The target is a (2Fe-2S)-binding protein from Myxococcota, possibly a single domain of it: MPTVTIVSLVPGDGPKTAECRLGDTLFDAGAKVSAGIDTACVGKGTCGLCRVKIVAGAEHLNPFTDEERKHLGNVYHITKVRLACRCKLTGDVTIAVVRKK

The starting binder is an antibody Fv: VH: EVQLVESGGSVVQPGRALRLSCAASGITVGDYDMYWVRQAPGKGLEWLGVILSKGTKAYYADSVKGRFTISRDNSKNTLYLQMNSLRIEDTAVYYCAKAGDDEESYAIFLDVWGQGTTVTVSS VL: QSVLTQPRSVSGSPGQSVTISCTGTSSNIGNGYGVSWYQQHPGKAPKFMIYDDSKRASGVPDRFSGSKSGNTASLIISGLQAEDEADYYCSSIDFNNPGVFGGGTQLTVL

Modelled complex:
């Protein structure tokens, strides 16, 4: 079972972990532990708000999608940012969720 | 202390090639995204390209794509910029820089810079 | 012309405050990836000062601060000192050009 580690949104807190099924999204993982991933489209991929930073395990996610390219730009490999609702799990992944200021 | 030291800058004729080096200390260069940035005399900073951590994948500015290649030798902890088909407008100080990391940020920033090496392309 | 627009020069007297603006578009300054600022003294390499709009690099005095509103970022330098005389560059990721710098601002301390 894939495990998603979510590094703390608050300095000093420990990481949160979610046990997921193959094919679950990073958005689903975040919801299991109330990580606070933004959305307006509830996981449909049309709003571009569910940004997460991939810290480790990028190889356990599907390739960068056209929807992500539209919302995040042609810069994924540099920024390490993905849309959580477009990332499907095949193995362990570590992400960070940046709070809106 | 992290340090980056560029070398290999010289005076060359248009159409020639030149290879720049960036020696790193205090870090393992393969663990970070590494950048090349240049500055023409009296001008601002211009991004040239980046080589991603843990591999050979690199991305380039349109102005140098196809002429410049970024590579890395992890055994020497050294970053390279191979510059082919040099033009007069490539005259600049060339900097290598290290990308910083902050897990609480989406930001891309260059936290350590070398001192630069000067390339002059003239006939 | 640079994608990010900065004033060519600004000036102030010791002890005063100055603001250096950096204006772009929703594809860069306004894209959520944050703005960084670099200081460059003549003949020297750029020095990392600010990232993520407002976070100071280690060792940077708190008289340097940053902010962003919409598609404009600002570097604010309070309590101006002679050593602050330098060029200042903003930088951002752009959706189509990941390494974008402003044209630079020359700060003179009079």
């Amino acid at each position: 079972m894939p495990t998603v580690t979510i590094v703390s949104l608050v300095p000093g807190d420990g990481p949160k972990t979610a046990e997921c099924r193959l094919g679950d999204t990073l958005f689903d993982a975040g919801a299991k532990v109330s990580a606070g991933i933004d959305t307006a489209c509830v996981g449909k991929g049309t709003c571009g708000l569910c940004r997460v930073k991939i810290v480790a395990g990028a190889e356990h996610l599907n390739p960068f999608t056209d929807e992500e390219r539209k919302h995040l730009g042609n810069v994924y490999h540099i920024t390490k940012v993905r849309l959580a609702c477009r990332c499907k799990l095949t193995g362990d992944v570590t992400i960070a969720v940046v709070r809106k200021k | 202390e992290v340090q980056l030291v560029e070398s290999g800058g010289s005076v060359v004729q248009p159409g020639r090639a030149l290879r720049l080096s960036c020696a790193a200390s205090g870090i393992t260069v393969g663990d970070y995204d590494m950048y090349w940035v240049r500055q023409a005399p009296g001008k601002g900073l211009e991004w040239l390209g980046v080589i991603l951590s843990k591999g050979t994948k690199a991305y380039y500015a349109d102005s140098v794509k196809g002429r410049f290649t970024i590579s890395r030798d992890n055994s020497k902890n050294t970053l390279y910029l191979q510059m082919n088909s040099l033009r007069i407008e490539d005259t600049a100080v060339y900097y290598c820089a290290k990308a910083g990391d902050d897990e609480e940020s989406y930001a891309i920033f260059l936290d350590v810079w070398g001192q630069g090496t000067t390339v002059t392309v003239s006939s | 012309q640079s994608v990010l627009t900065q004033p060519r020069s600004v000036s102030g007297s010791p002890g005063q405050s100055v603001t250096i603006s950096c204006t772009g578009t929703s594809s860069n300054i306004g894209n959520g990836y944050g703005v960084s600022w670099y200081q460059q003294h003549p003949g020297k390499a750029p020095k990392f000062m600010i990232y993520d709009d407002s976070k100071r690099a280690s060792g940077v005095p708190d008289r340097f601060s940053g902010s962003k509103s919409g598609n404009t970022a600002s570097l604010i330098i309070s309590g101006l000192q002679a050593e602050d005389e330098a060029d200042y560059y903003c930088s951002s990721i752009d959706f189509n050009n990941p390494g974008v710098f402003g044209g630079g601002t020359q700060l003179t301390v009079l």

HC and LC mark the binder's heavy and light chains, each numbered sequentially rather than by an antibody scheme. In descriptions of contacts, residues without a chain label belong to the target.

The site combines a strand surface (R51, V52, K53, V81) with the helices and loops running from H71 to K80. CDR-H3 lies against the strands, CDR-H2 meets H77 and I78, and the LC reaches R51 and the stretch from H71 to T79. All structures and binding effects here are computed and would need testing in the laboratory. Each step is compared with the parent, the best design up to that point.

## Step 1: HC E103Y/E104D/I108V

HC E103Y/E104D/I108V, all in CDR-H3, comes out ahead in the prediction. Both glutamates only graze the target. HC Y103 now packs on V7, V55 and A96, a nonpolar patch that plausibly suits a ring better than a charge. The shorter HC D104 rests against R99, forming a salt bridge and a hydrogen bond to its backbone. HC V108 keeps the packing on I78 and T79. The credit cannot be divided, and all three mutations enter the parent.

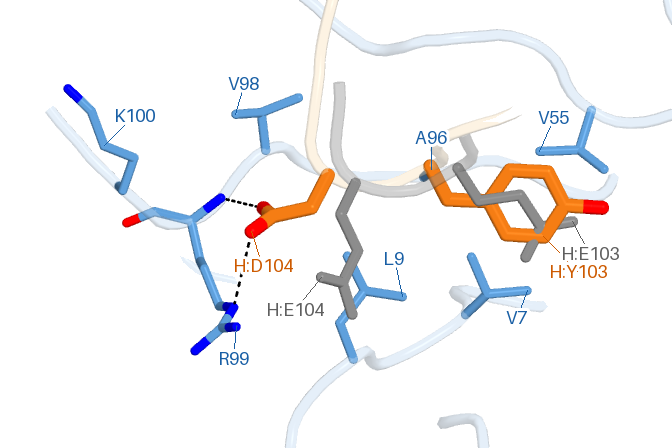
HC E103Y/E104D near target V7, V55, A96 and R99, with old side chains in gray, new ones in orange and target residues in blue. Only one of the repeated predictions is pictured each time, with dashes for its possible hydrogen bonds; a bond that most other predictions lack is treated as absent in the text.

## Step 2: HC V50S/S105G and LC I93L

HC V50S/S105G with LC I93L is predicted to bind far worse, and no reliable complex emerges. In the parent, HC V50 packs on I78, LC I93 packs on V75 and T79, and HC S105 makes a backbone hydrogen bond to K53. A smaller polar side chain, a looser loop or altered branching could each disturb that fit. The parent stays.

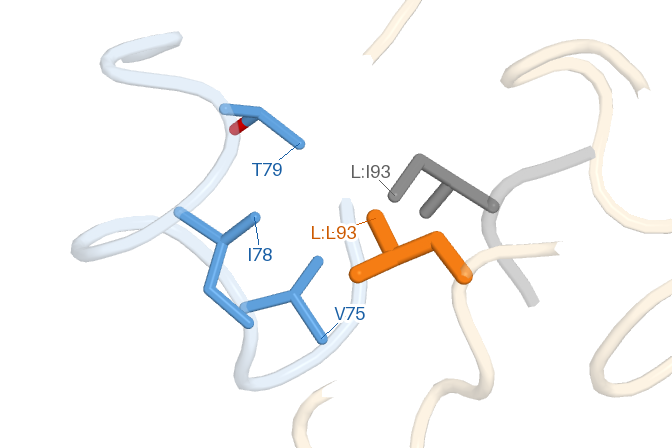
LC I93L beside target V75, I78 and T79.

## Step 3: HC Y59H/D104E and LC F95Q

The prediction puts HC Y59H/D104E with LC F95Q far behind. HC H59 only brushes H77 and I78, where tyrosine packed, and HC E104 loses the hold on R99. LC Q95 gives up the phenylalanine's packing on L72 and G73 and the backbone hydrogen bond with N74. LC N31 also loses its bond to R51. These scattered losses probably add up, and the variant is dropped.

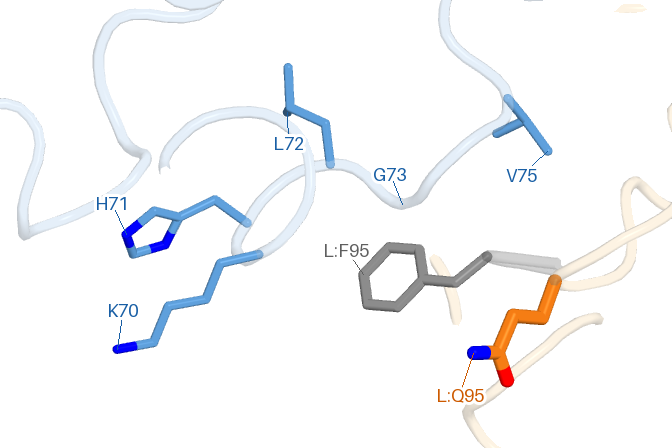
LC F95Q next to target H71, L72, G73 and V75.

## Step 4: HC Y35F/D104E/S105I

HC Y35F/D104E/S105I is predicted to weaken binding. HC 35 remains at the fringe of I78, and HC I105 keeps the backbone bond to K53. HC E104 again lets go of R99, this time settling on L9, which suggests that side-chain length matters as well as charge. The contacts of HC Y103 with V7, HC Y106 with V52 and LC N31 with R51 also go. Nothing is kept.

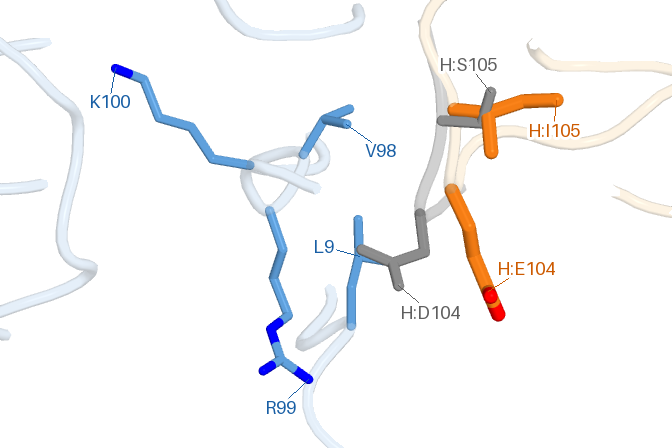
HC D104E/S105I near target L9, V98 and R99.

## Step 5: LC G99F

LC G99F, in CDR-L3, is predicted to bind better. The glycine has no lasting target contact, and the new ring only skims I78. Elsewhere, HC L52 gains packing on H77, LC Y33 on V75 and LC I93 on I78, while HC V50 and HC V108 leave I78 and LC F95 loses its bond with N74. This exchange does not clearly explain the gain, although the ring may steady the loop. LC F99 joins the parent.

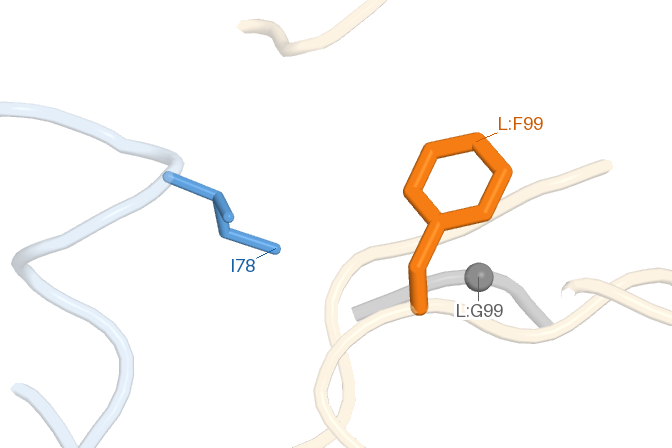
LC G99F beside target I78.

## Step 6: LC D94N

LC D94N leaves predicted binding about the same. Both aspartate and asparagine sit at the edge of V75, so the charge appears to matter little here. Packing on I78 shifts from LC I93 to HC V50, HC V108 and LC P98, with no evident benefit. The parent keeps LC D94.

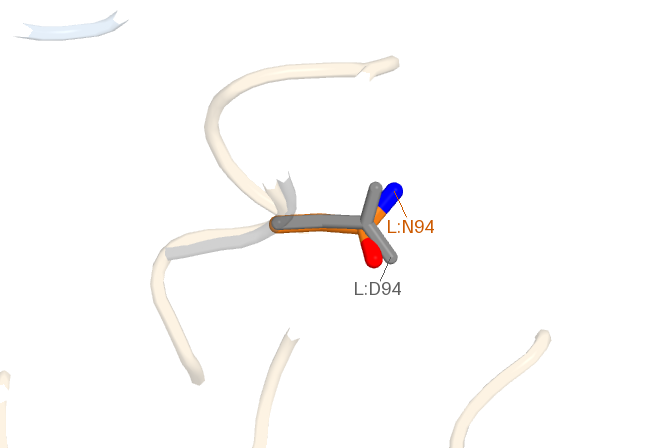
LC D94N, with no target residue close enough to be drawn.

## Step 7: HC D33S/Y103S and LC D53N

With HC D33S/Y103S and LC D53N, the design falls far behind in the prediction and has no trustworthy pose. The mutations remove the acids that pair with lysines, HC D33 with K80 and LC D53 with K101, along with the ring covering V7, V55 and A96. Small neutral side chains probably cannot do either job, though the individual costs are unknown. The parent is unchanged.

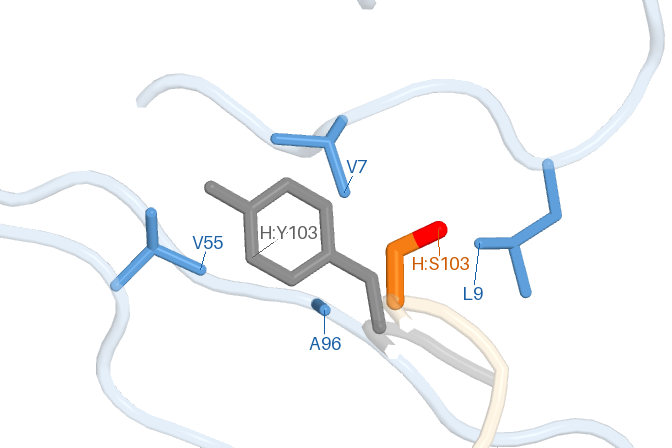
HC Y103S, laid onto the parent's pose, near target V7, V55 and A96.

## Step 8: HC Y59F/D101S/Y106F

HC Y59F/D101S/Y106F is predicted to strengthen binding. HC F59 still packs on H77. HC F106 still covers R51, V52, V81 and V98, although it cannot make the tyrosine's hydrogen bond to the R51 backbone. HC S101 gives up a marginal contact with K53, and HC V50, HC V108 and LC P98 replace LC I93 on I78. The rings seem to matter more than their hydroxyls, perhaps because burying a polar group costs hydration, but the source of the gain is uncertain. All three are carried forward.

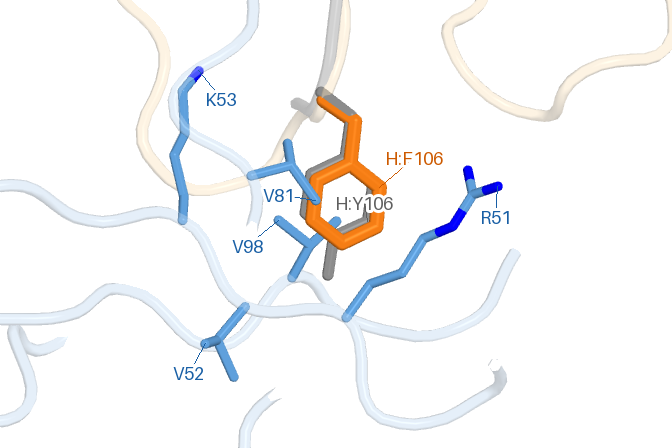
HC Y106F among target R51, V52, V81 and V98.

## Step 9: HC F59A/Y103E and LC G32P

HC F59A/Y103E with LC G32P is predicted to weaken binding sharply. Alanine no longer reaches H77, and HC E103 retains only A96 from its nonpolar patch. LC P32 gains packing on R51, but its neighbours LC N31 and LC Y33 lose their contacts there, possibly because proline constrains CDR-L1. The variant is set aside.

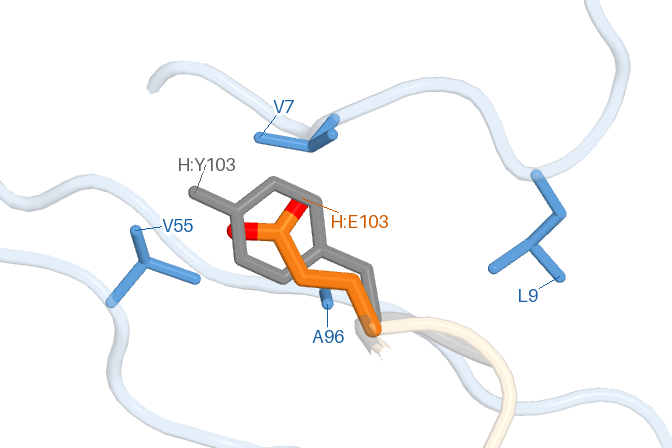
HC Y103E facing target V7, V55 and A96.

## Step 10: LC Y33G

LC Y33G comes out far behind in the prediction. This CDR-L1 tyrosine packs on R51, L72, V75, T79 and V81 and hydrogen-bonds to the L72 backbone, linking the strand surface to the helical region. Glycine keeps none of this, and even the distant HC D104 loses its packing and hydrogen bond at R99. Because the mutation is made alone, it is direct evidence that the modelled interface depends on LC Y33, which stays.

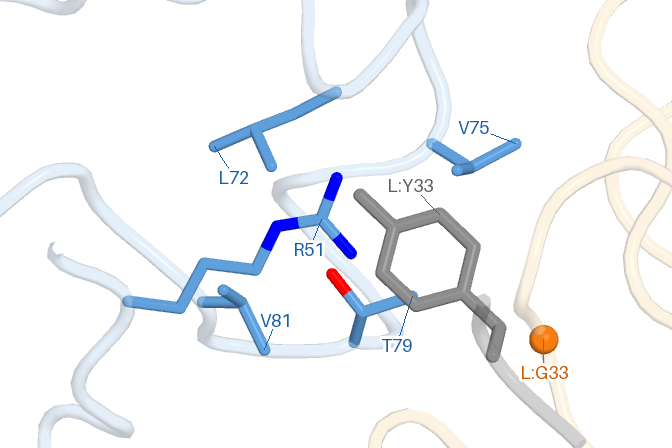
LC Y33G amid target R51, L72, V75, T79 and V81.

## Step 11: HC F59S/F106Y and LC N31E

Binding is predicted to be much worse for HC F59S/F106Y with LC N31E. HC S59 hardly reaches H77. HC Y106 regains its hydrogen bond to the R51 backbone but loses V52. LC E31 forms no salt bridge with R51 and loses the backbone bond, while LC Y33 also stops packing there. Tyrosine at HC 106 served in earlier parents, so the other two mutations are likelier causes. None is adopted.

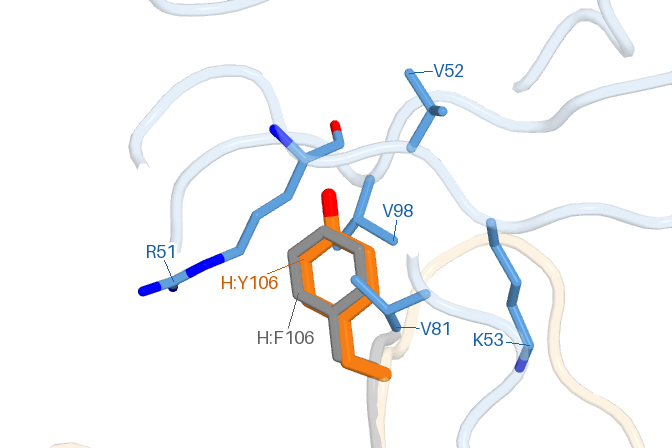
HC F106Y beside target R51, V52, V81 and V98.

## Step 12: HC L52T/A107S and LC Y33K

HC L52T/A107S with LC Y33K lands far behind in the prediction, without a dependable binding geometry. In the parent, HC L52 packs on H77 and HC A107 just grazes K53. Lysine at LC 33 would put a positive charge near R51 and remove the ring shown to matter in step 10. That is a plausible main cause, though it is not isolated. The parent stands.

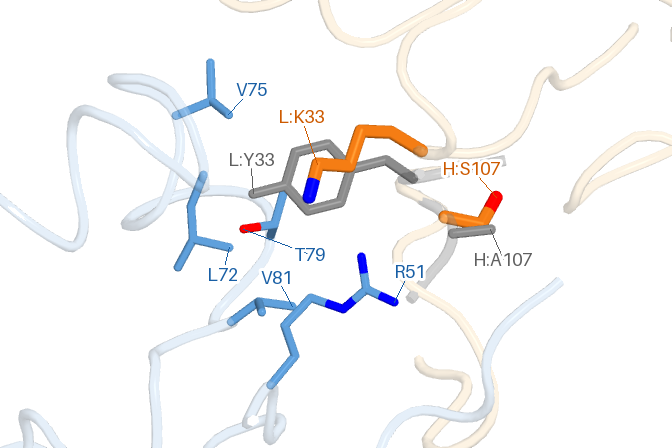
LC Y33K and HC A107S near target R51, L72, V75 and V81.

## Step 13: HC Y35F/Y103I/F106G

HC Y35F/Y103I/F106G is predicted to bind far worse. HC F35 stays peripheral, and HC I103 still finds nonpolar partners in V7, L9 and V55. HC G106, however, loses the ring's packing on R51, V52, V81 and V98, probably leaving a gap. Like charges also draw together, LC K55 with R99 and LC K68 with K101. The mutations are discarded.

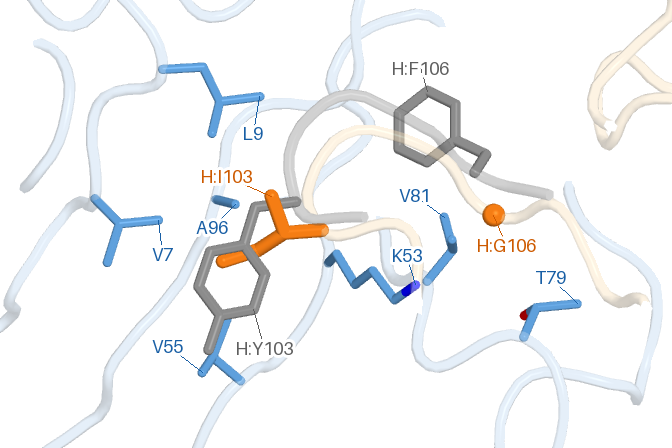
HC Y103I/F106G near target V7, L9, V55 and V81.

## Step 14: HC D104I/A107Q and LC F95I

For HC D104I/A107Q with LC F95I, the prediction is a large loss of binding. Isoleucine at HC 104 can supply neither the charge nor the side-chain hydrogen bond for R99. LC I95 keeps G73 but loses L72, and HC Q107 remains marginal at K53. HC D102 trades its backbone bond to K53 for a salt bridge, which evidently does not compensate. The parent is retained.

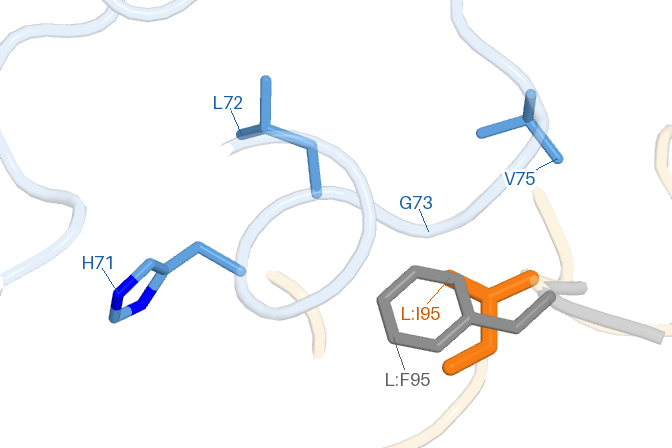
LC F95I next to target L72, G73 and V75.

## Step 15: LC Y33I/I93T/P98R

LC Y33I/I93T/P98R comes out behind in the prediction. LC I33 packs only on T79, and LC T93 keeps V75 but loses T79. LC R98 leaves I78 to pack on N74 and hydrogen-bond to its backbone. The loss is milder than with glycine alone at LC 33, perhaps because some bulk remains or the new bond helps. The variant is not taken forward.

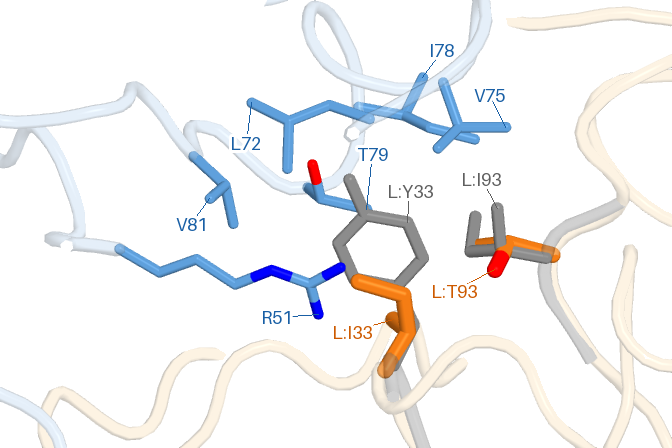
LC Y33I/I93T beside target R51, V75, T79 and V81.

## Step 16: HC Y35V/D102S and LC I93L

HC Y35V/D102S with LC I93L is predicted to weaken binding greatly. HC V35 loses a faint contact with I78, while HC S102 preserves the backbone bond to K53. LC L93 leaves V75 and only brushes T79. The unmutated HC D104 loses its whole interaction with R99, so the damage may partly reflect a shifted CDR-H3. The parent stays.

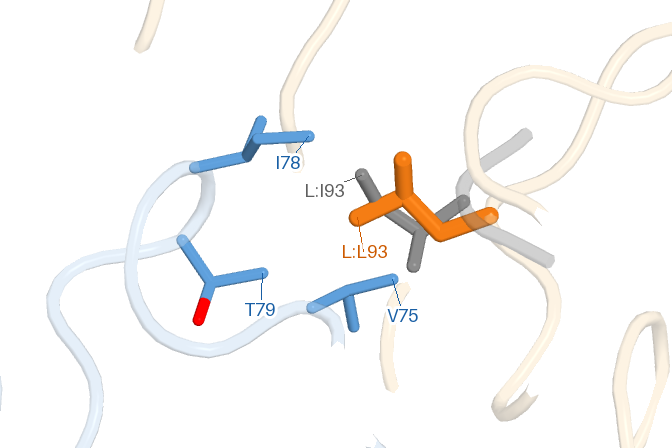
LC I93L near target V75, I78 and T79.

## What this target wants from a binder

The best design is the parent from step 8, carrying HC Y59F/D101S/E103Y/E104D/Y106F/I108V and LC G99F. It has a confidently modelled interface and is predicted to bind far better than the starting Fv.

Final sequence: VH: EVQLVESGGSVVQPGRALRLSCAASGITVGDYDMYWVRQAPGKGLEWLGVILSKGTKAFYADSVKGRFTISRDNSKNTLYLQMNSLRIEDTAVYYCAKAGSDYDSFAVFLDVWGQGTTVTVSS VL: QSVLTQPRSVSGSPGQSVTISCTGTSSNIGNGYGVSWYQQHPGKAPKFMIYDDSKRASGVPDRFSGSKSGNTASLIISGLQAEDEADYYCSSIDFNNPFVFGGGTQLTVL

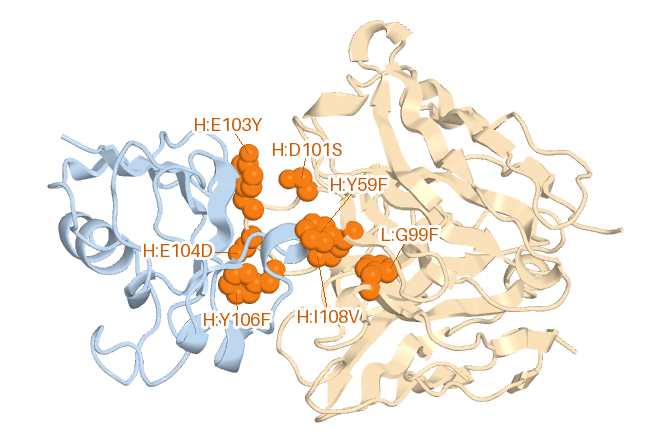
The final complex, with the target in pale blue, the binder in pale orange and side chains that differ from the start as orange spheres.

The predictions favor aromatic side chains over the target's nonpolar surfaces: tyrosine at LC 33 between R51 and L72, phenylalanine at HC 106 over V52, V81 and V98, and tyrosine at HC 103 on V7, V55 and A96. Phenylalanine also suits HC 59 against H77 and LC 95 against L72 and G73, and it helps at LC 99 despite little direct contact. Aliphatic residues at HC 50, HC 108 and LC 93 complete the packing around V75, I78 and T79.

For the basic residues, the predictions favor well-placed aspartates, HC D104 at R99 and HC D33 at K80, together with backbone hydrogen bonds from HC D102 and HC S105 to K53 and from LC N31 to R51.

They disfavor replacing the contact rings with small or charged residues, lengthening or neutralizing HC D104, and swapping LC I93 for leucine. The two LC rings at 33 and 99 have single-mutation support, while the other preferences are inferred from mutations made together.